Mutating a minibinder against a hydrogenase subunit D domain protein

The starting design was a 67-residue minibinder that sat with its first strand paired along a strand of the target, an F420-non-reducing hydrogenase iron-sulfur subunit D domain-containing protein from Thermodesulfobacteriota. All structures and binding outcomes here were computed, and none was measured.

Target sequence, possibly one domain of the protein: MKIVELLLGLSGMDRNRMQLRWVSAAEGQIFADFVTELSKVIQDLGPFDPEENKLRLAAVEGALNSPRLRWLIGMDRQITERENVYHAKLDENTYQELLRTAAEEEYQKALILEVLRDGPQSVRDISGKTGLPVYTVSQRLSDVEKTGQAEFCGYEGTTPKFIRLAA

Starting binder: QTRLVAFLIGDEILLVFDLGPDRREADLFTRYARNAGFDVDPDPRFIPYRNRDGEERELFIVRIRRR

Backbone model:
């Protein structure tokens, strides 16, 4: 679940909007009480733009569905406050940085691919819609071109445009 | 037991469950939310993965909203 928390943080979600719980299908009333209490907490939270959140959530889902993050989720160590599995600090820090970098890159790629669902767009169009710096958009576009998820599709004037590819 | 991450998004709660491949638990949690007075989005996501022990698992992702 750390990768899910990382992705939601990258989407601009405040950590006070996140709750981690253990639940059981055998204890349905405990789950019901939990989500009921959460619905009350929503009223105390600040504004949350529905359209911008739709884009970000679609990007979180797209990133979670990436082969890279699906693999990392399966390999993730369950590090709870009680599982005190003492890894070498160097190995733990390296692993956490790997997770952070992977989550960030896959989220940025997914965000760009979501914006490209609307048709051909320039780097500046994508930057404006995603909030990512232009150079970050250019780097991630190169990444998704290498994997066949997007490509250059021509110019509007002197401005290059990119499209999302199927599959 | 099952891990759940819940996220408060506008007027919705996004639920992410870490489940086994048997969709029975997803159906149970959906029913519990409905019985508690929530509308459950009819288009959930299931993201399959294989854990370290080689077991097949799924992330079950669903939005709910208080009726």

Binder Thr2, Leu4, Ala6 and Leu8 made backbone hydrogen bonds to target Val23, Arg21, Gln19 and Arg17, respectively. On one side, the binder's helix and third strand covered the target surface from Ala25 to Ser39. On the other, its fourth strand ran past target Glu61, Arg70 and Gly74. Each variant was made from the best design so far, the incumbent.

1. The first variant combined T2H and R3Q. Binder Thr2 had rested against target Val23, and Arg3 against target Met1 and Trp22. It was a better predicted binder and became the incumbent. His2 kept the backbone bond but not the packing, Gln3 kept both neighbors, and binder Val5 reached target Val4. Removing a charge beside nonpolar side chains may have helped, though neither mutation was tested alone.

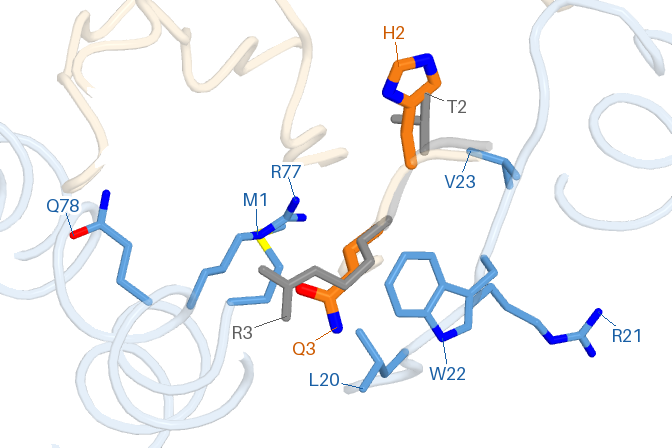
T2H and R3Q, with old side chains gray, new ones orange, and target residues including Met1, Trp22 and Val23 blue. Here and below, any dashes link polar atoms that lie close in one sampled model; a bond that most other predictions lack is treated as absent in the text.

2. Q1M came with L8Y. Binder Gln1 had touched target Trp22, while Leu8 lay among target Arg17, Leu38, Val41, Ile42 and Leu45. The calculation disfavored the pair. Binder Met1 added target Val23 and Ser24, but Tyr8 lost a hydrogen bond to target Arg17. A rigid, polar-tipped ring may have fitted this largely aliphatic pocket awkwardly.

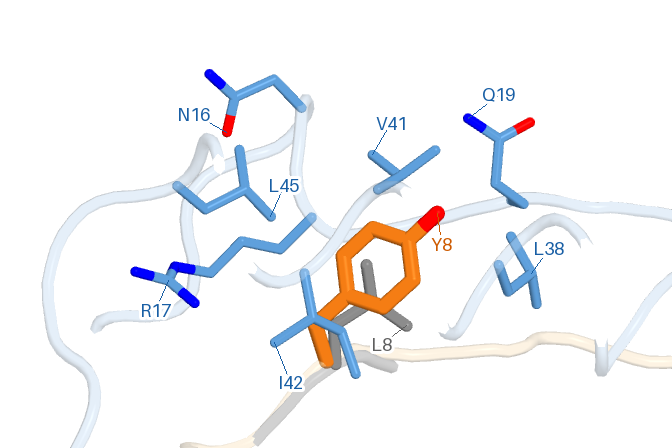
L8Y among target Arg17, Leu38, Val41, Ile42 and Leu45.

3. L8M changed the same pocket residue, and R52A shortened a loop side chain that had lain against target Met75 and Gln78. The modelled interaction got stronger, and both were carried forward. Met8 preserved leucine's packing and hydrogen bonds, Ala52 retained target Gln78, and binder Arg57 met target Arg77. Flexible methionine may have suited the pocket, or losing a positive charge near target Arg77 may have helped.

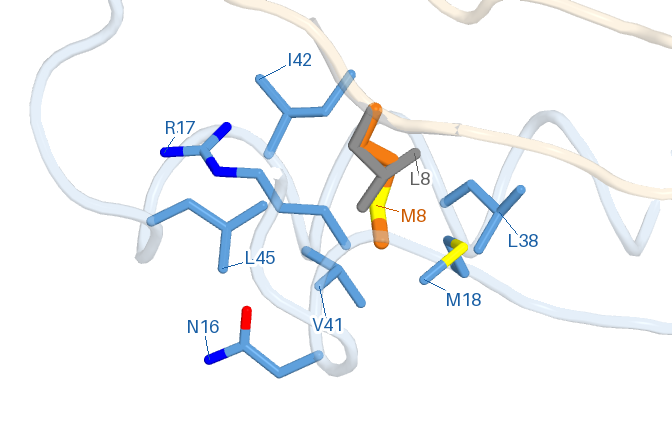
L8M among target Arg17, Leu38, Val41, Ile42 and Leu45.

4. This variant carried D11E, R45E, P48D and Y49D. Binder Asp11 had grazed target Ile42, Arg45 had formed a salt bridge with target Glu61, and the Pro48 backbone had bonded to target Arg70. Binder Tyr49 had covered target Arg70, Ile73, Gly74 and Arg77. The result was a far poorer predicted binder. Glu45 and Asp48 made no lasting contact, and Asp49 had only a salt bridge to target Arg70. That probably could not repay the lost aromatic packing and an acid placed near target Glu61.

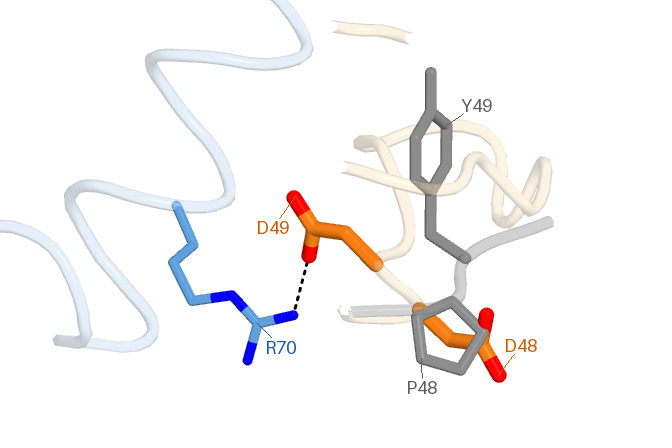
P48D and Y49D near target Arg70, with the old binder superimposed on the new pose.

5. Q3R restored arginine beside target Met1 and Trp22, while F17L replaced a ring that had contacted target Val23 and Phe31. Together they were predicted to diminish binding. Arg3 kept the same partners, but Leu17 only brushed target Val23 and no longer reached Phe31. An underfilled hydrophobic patch was a plausible cause, as was the returning charge.

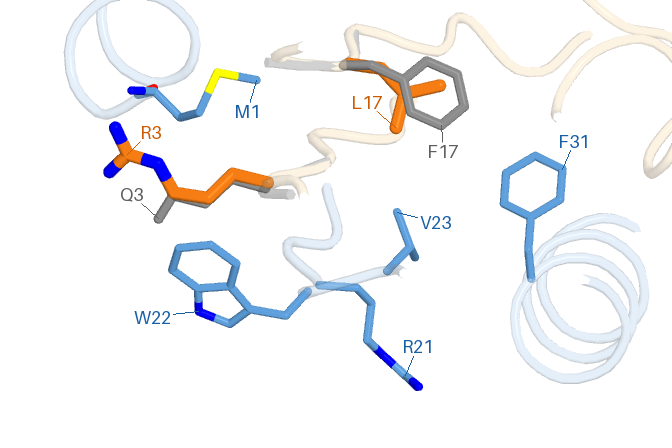
Q3R and F17L with target Met1, Trp22, Val23 and Phe31.

6. A36G and I47E altered opposite flanks. Binder Ala36 had sat against target Ala32, and Ile47 against target Leu64, Asn65 and Arg70. The modelled interaction became much weaker. Gly36 made only glancing contacts, and Glu47 traded its packing for a salt bridge with target Arg70. Either loss of nonpolar surface could have been responsible, and glycine may also have loosened the binder's helix.

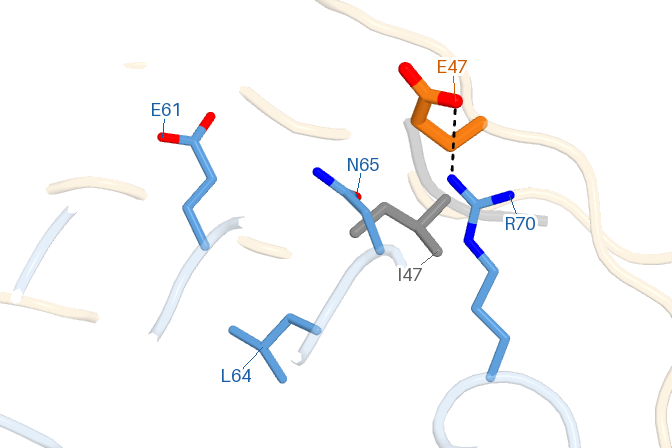
I47E beside target Glu61, Leu64, Asn65 and Arg70.

7. Next came I9L and N51D. Binder Ile9, in a loop, had touched target Phe48 and Leu57, while Asn51 skimmed target Gly74 and Arg77. The calculation favored this variant, which became the incumbent. Leu9 held only target Phe48, and Asp51 formed a salt bridge with target Arg77. An acid may have suited that arginine-rich neighborhood, but its effect could not be separated from that of Leu9.

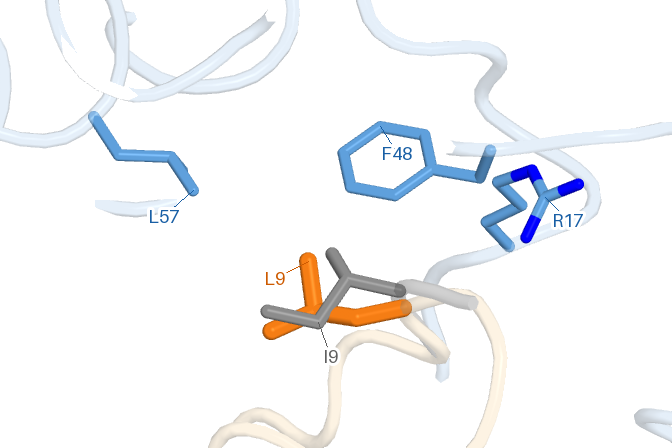
I9L with target Arg17, Phe48 and Leu57.

8. V5I was paired with F29Y. Binder Val5 had contacted target Met1 and Val4, and the helix residue Phe29 had covered target Val23, Ser24, Ala25 and Phe31. Predicted binding was about the same, so the incumbent stayed. Ile5 added target Met18, and Tyr29 hydrogen-bonded to the target backbone at Ser24 and Ala25. Losses elsewhere, including binder Asp51's salt bridge, may have offset these gains.

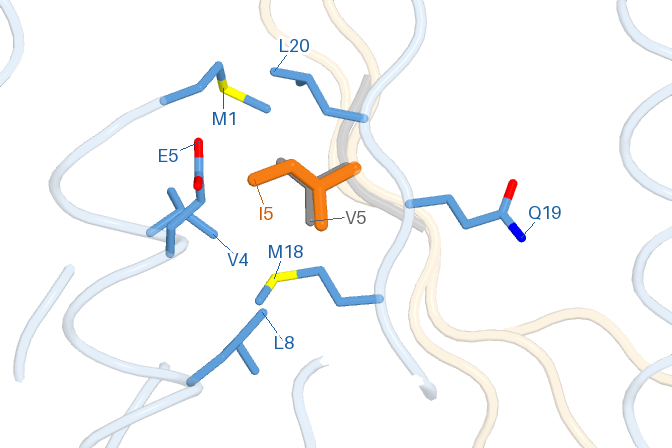
V5I near target Met1, Val4 and Met18.

9. L15M and D53E changed a second-strand residue lying on target Phe31 and a loop acid paired with target Arg82. The calculation showed no real preference, and neither was kept. Met15 and Glu53 reproduced the old contacts, which suggested that both sites tolerated a longer side chain of similar chemistry.

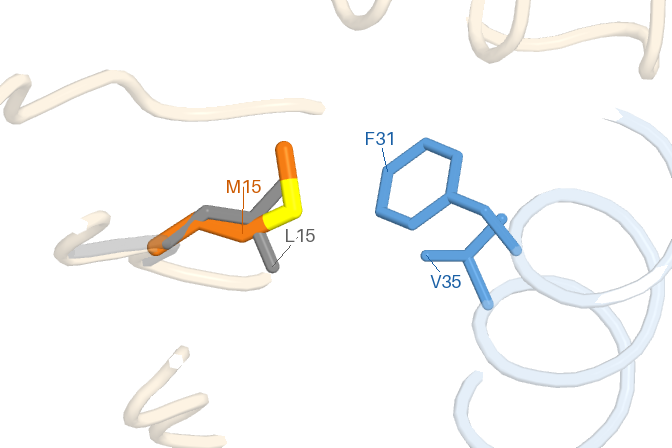
L15M beside target Phe31 and Val35.

10. Q1L, A6T, V16I and L59F arrived together. Binder Gln1 had touched target Trp22, Ala6 target Phe34, and Val16 target Met1 and Val4; binder Leu59 had made only marginal contacts. The set was predicted to diminish binding sharply. Packing nevertheless spread, with Leu1 reaching target Ser24, Thr6 target Leu38, and Phe59 target Met1, Val4 and Ile73, while Ile16 kept valine's partners. However, binder Tyr49 and Asp51 lost their hold on target Arg77. Crowding by the branched, polar Thr6 or the bulky Phe59 may have shifted the fit.

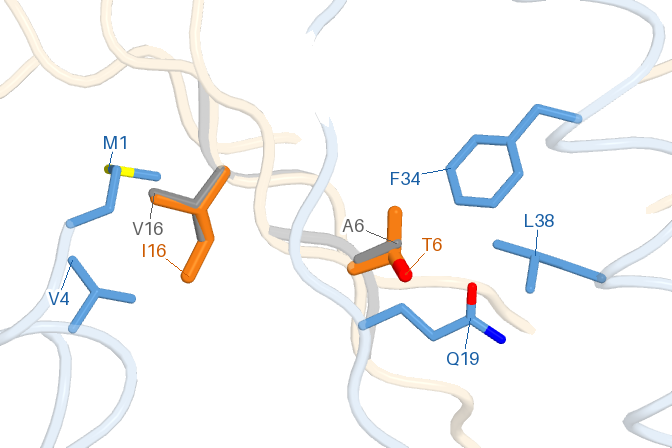
A6T and V16I with target Met1, Val4, Gln19, Phe34 and Leu38.

11. This variant combined L4I, A36V, D53E and R57Q. Binder Leu4 had nestled against target Val23, Phe31 and Phe34, while binder Ala36, Asp53 and Arg57 had met target Ala32, Arg82 and Arg77, respectively. It was a poorer predicted binder. All those contacts survived, Ile4 added target Arg21, and Gln57 removed a like-charge pairing, so the contacts did not explain the result. Beta-branching may have been unwelcome at position 4 or in the helix at 36.

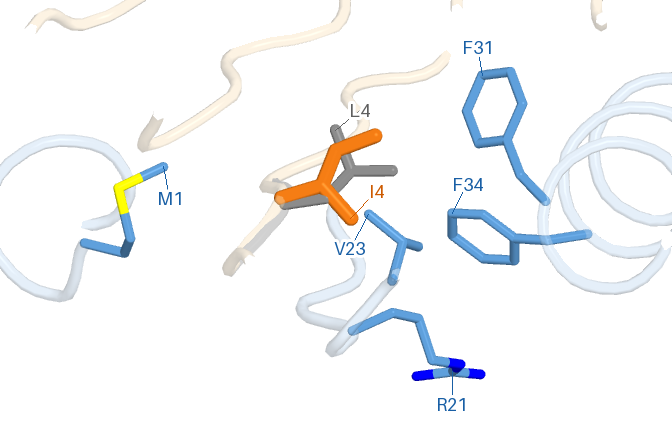
L4I among target Arg21, Val23, Phe31 and Phe34.

12. Q1M and H2W changed the binder's tip, beside target Trp22 and Val23, while Y32S and A36G changed its helix. Binder Tyr32 had covered target Ala25, Gly28 and Phe31 and bonded to the Ala25 backbone; binder Ala36 had touched target Ala32. The calculation strongly disfavored the combination. The tip gained packing, but Ser32 lost target Ala25, Gly36 scarcely reached its partner, and binder Leu4, Ala6 and Met8 each lost a contact with the target helix. Glycine at 36, shared with variant 6, was a suspect but had not been isolated.

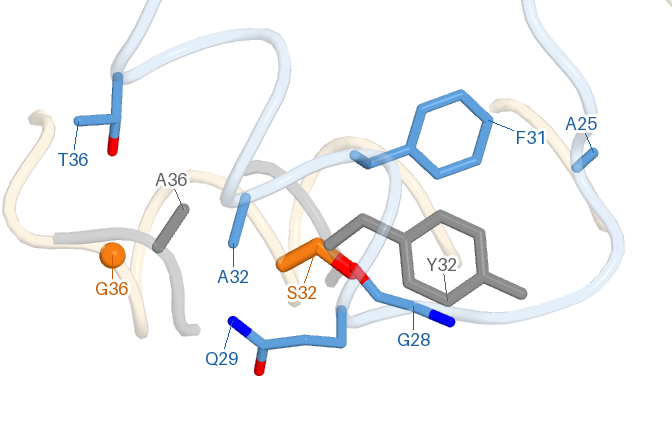
Y32S and A36G facing target Ala25, Gly28, Phe31 and Ala32.

13. Q3W and F7I both lay on the first strand. Binder Gln3 had contacted target Met1 and Trp22, and Phe7 target Leu8, Met13, Arg17, Met18 and Phe48. The modelled interaction hardly changed, and the incumbent remained. Trp3 added target Leu20 and Arg21, whereas Ile7 kept only target Leu8 and Met13. Gain and loss may have cancelled, or neither mattered much.

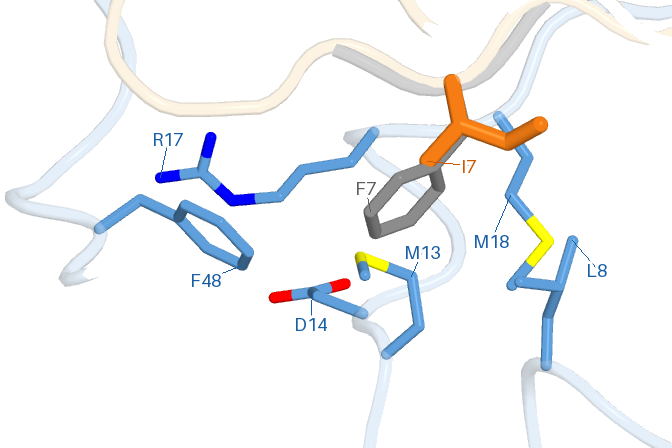
F7I near target Leu8, Met13, Arg17, Met18 and Phe48.

14. Q1S, H2N, V16I and E55R followed. Binder Gln1 had leaned on target Trp22, His2 had paired with target Val23, and Val16 had touched target Met1 and Val4; binder Glu55 had no stable partner. These mutations were predicted to boost binding and were carried forward. Their own contacts were unchanged, but binder Gln3 reached target Leu20, Leu59 reached target Leu64, and Ala52 gained a backbone bond to target Gly74. The benefit may have come indirectly, through a small adjustment in seating.

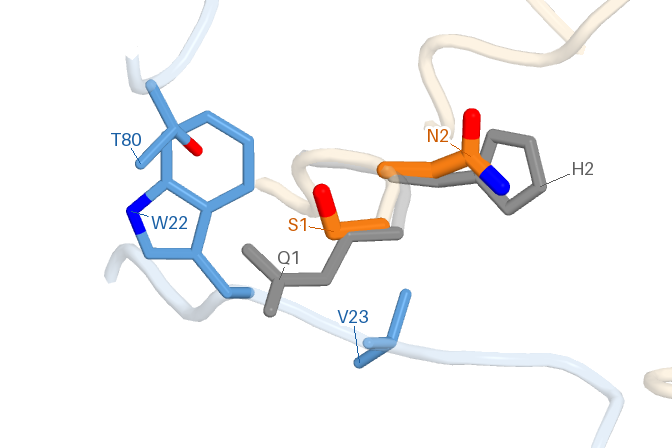
Q1S and H2N with target Trp22, Val23 and Thr80.

15. A6G removed a methyl group that had lain against target Phe34, and F38R replaced a ring spanning target Val35, Thr36 and Ser39. This was a much poorer predicted binder. Gly6 kept its backbone bond but lost its packing, while Arg38 retained target Val35 and hydrogen-bonded to Thr36 and Ser39 there. Those polar bonds probably could not replace the lost hydrophobic contact, and glycine may have made the pairing strand too flexible.

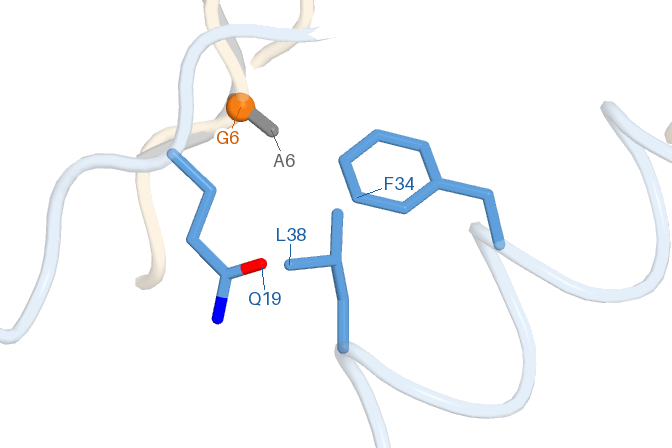
A6G beside target Gln19, Phe34 and Leu38.

16. F7I returned with Y32K. Binder Phe7 had still occupied the patch around target Met13, and Tyr32 the surface at target Ala25, Gly28 and Phe31. Predicted binding stayed roughly level, and the pair was not adopted. Ile7 again held only target Leu8 and Met13, while Lys32 lost target Ala25 but kept the others. Apparently neither ring was essential, although new contacts from binder Ser1 and Asn2 may have compensated.

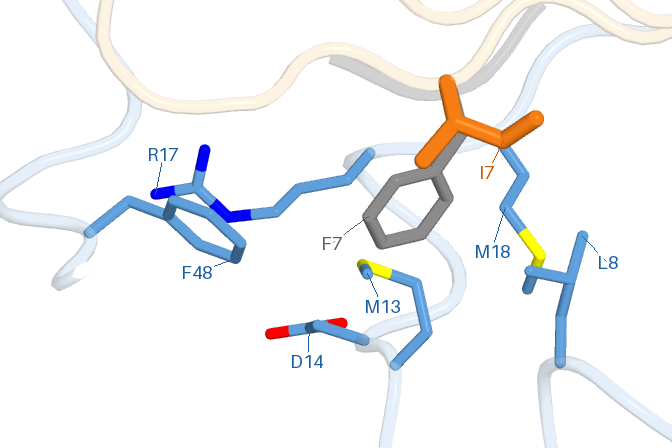
F7I with target Leu8, Met13, Met18 and Phe48.

17. P48Y was combined with R63Q. Binder Pro48 had bonded through its backbone to target Arg70, and Arg63 had just grazed target Leu57. The calculation neither favored nor disfavored the variant, leaving the incumbent in place. Tyr48 kept the bond, Gln63 had no persistent partner, and binder Ile61 met target Glu61. A backbone contact presumably depended little on swapping proline for tyrosine.

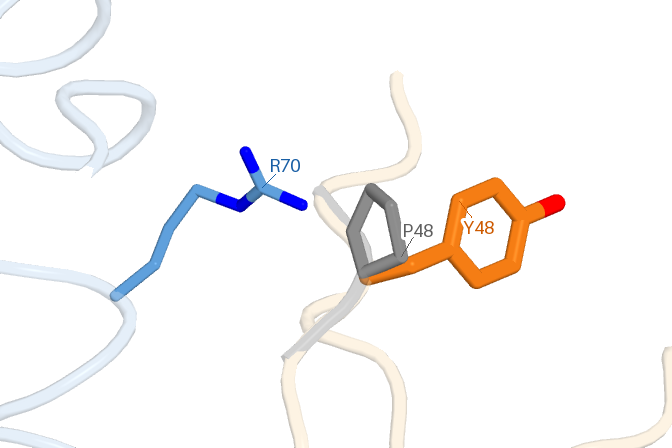
P48Y beside target Arg70.

The best design overall was variant 14, a far better predicted binder than the start, with a confidently modelled interface. Relative to the starting sequence it carried Q1S, T2N, R3Q, L8M, I9L, V16I, N51D, R52A and E55R.

Final binder: SNQLVAFMLGDEILLIFDLGPDRREADLFTRYARNAGFDVDPDPRFIPYRDADGRERELFIVRIRRR

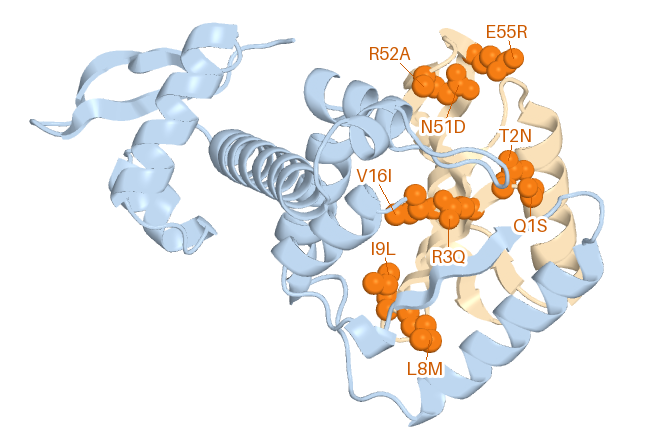
The final complex, with the target pale blue, the binder pale orange, and side chains that differ from the start as orange spheres.

The predictions favored a binder strand paired with target Arg17 through Val23 and flanked by closely fitted nonpolar side chains. Because mutations always came in groups, the preferences at single positions remained inferences. On the binder, they were leucine at 4 and phenylalanine at 17 against target Val23 and Phe31, alanine at 6 against target Phe34, and methionine or leucine at 8 in the aliphatic pocket. Binder Ala36 and Phe38 suited the target helix, and an uncharged residue suited position 3. On the other flank, the favored designs kept binder Arg45 opposite target Glu61, Ile47 and Tyr49 packed around target Arg70, and eventually an acid at 51 near target Arg77, although that salt bridge could be lost without an evident penalty. Binder positions 7, 15 and 29 tolerated other hydrophobic or aromatic residues.

The predictions disfavored variants with glycine or beta-branched residues at binder positions 6 and 36, tyrosine at 8, leucine at 17, arginine at 38, or acids at 45 and 47 through 49. Extra contacts alone did not ensure stronger predicted binding, and variants that traded hydrophobic packing at 38, 47 or 49 for hydrogen bonds or salt bridges were among the most disfavored.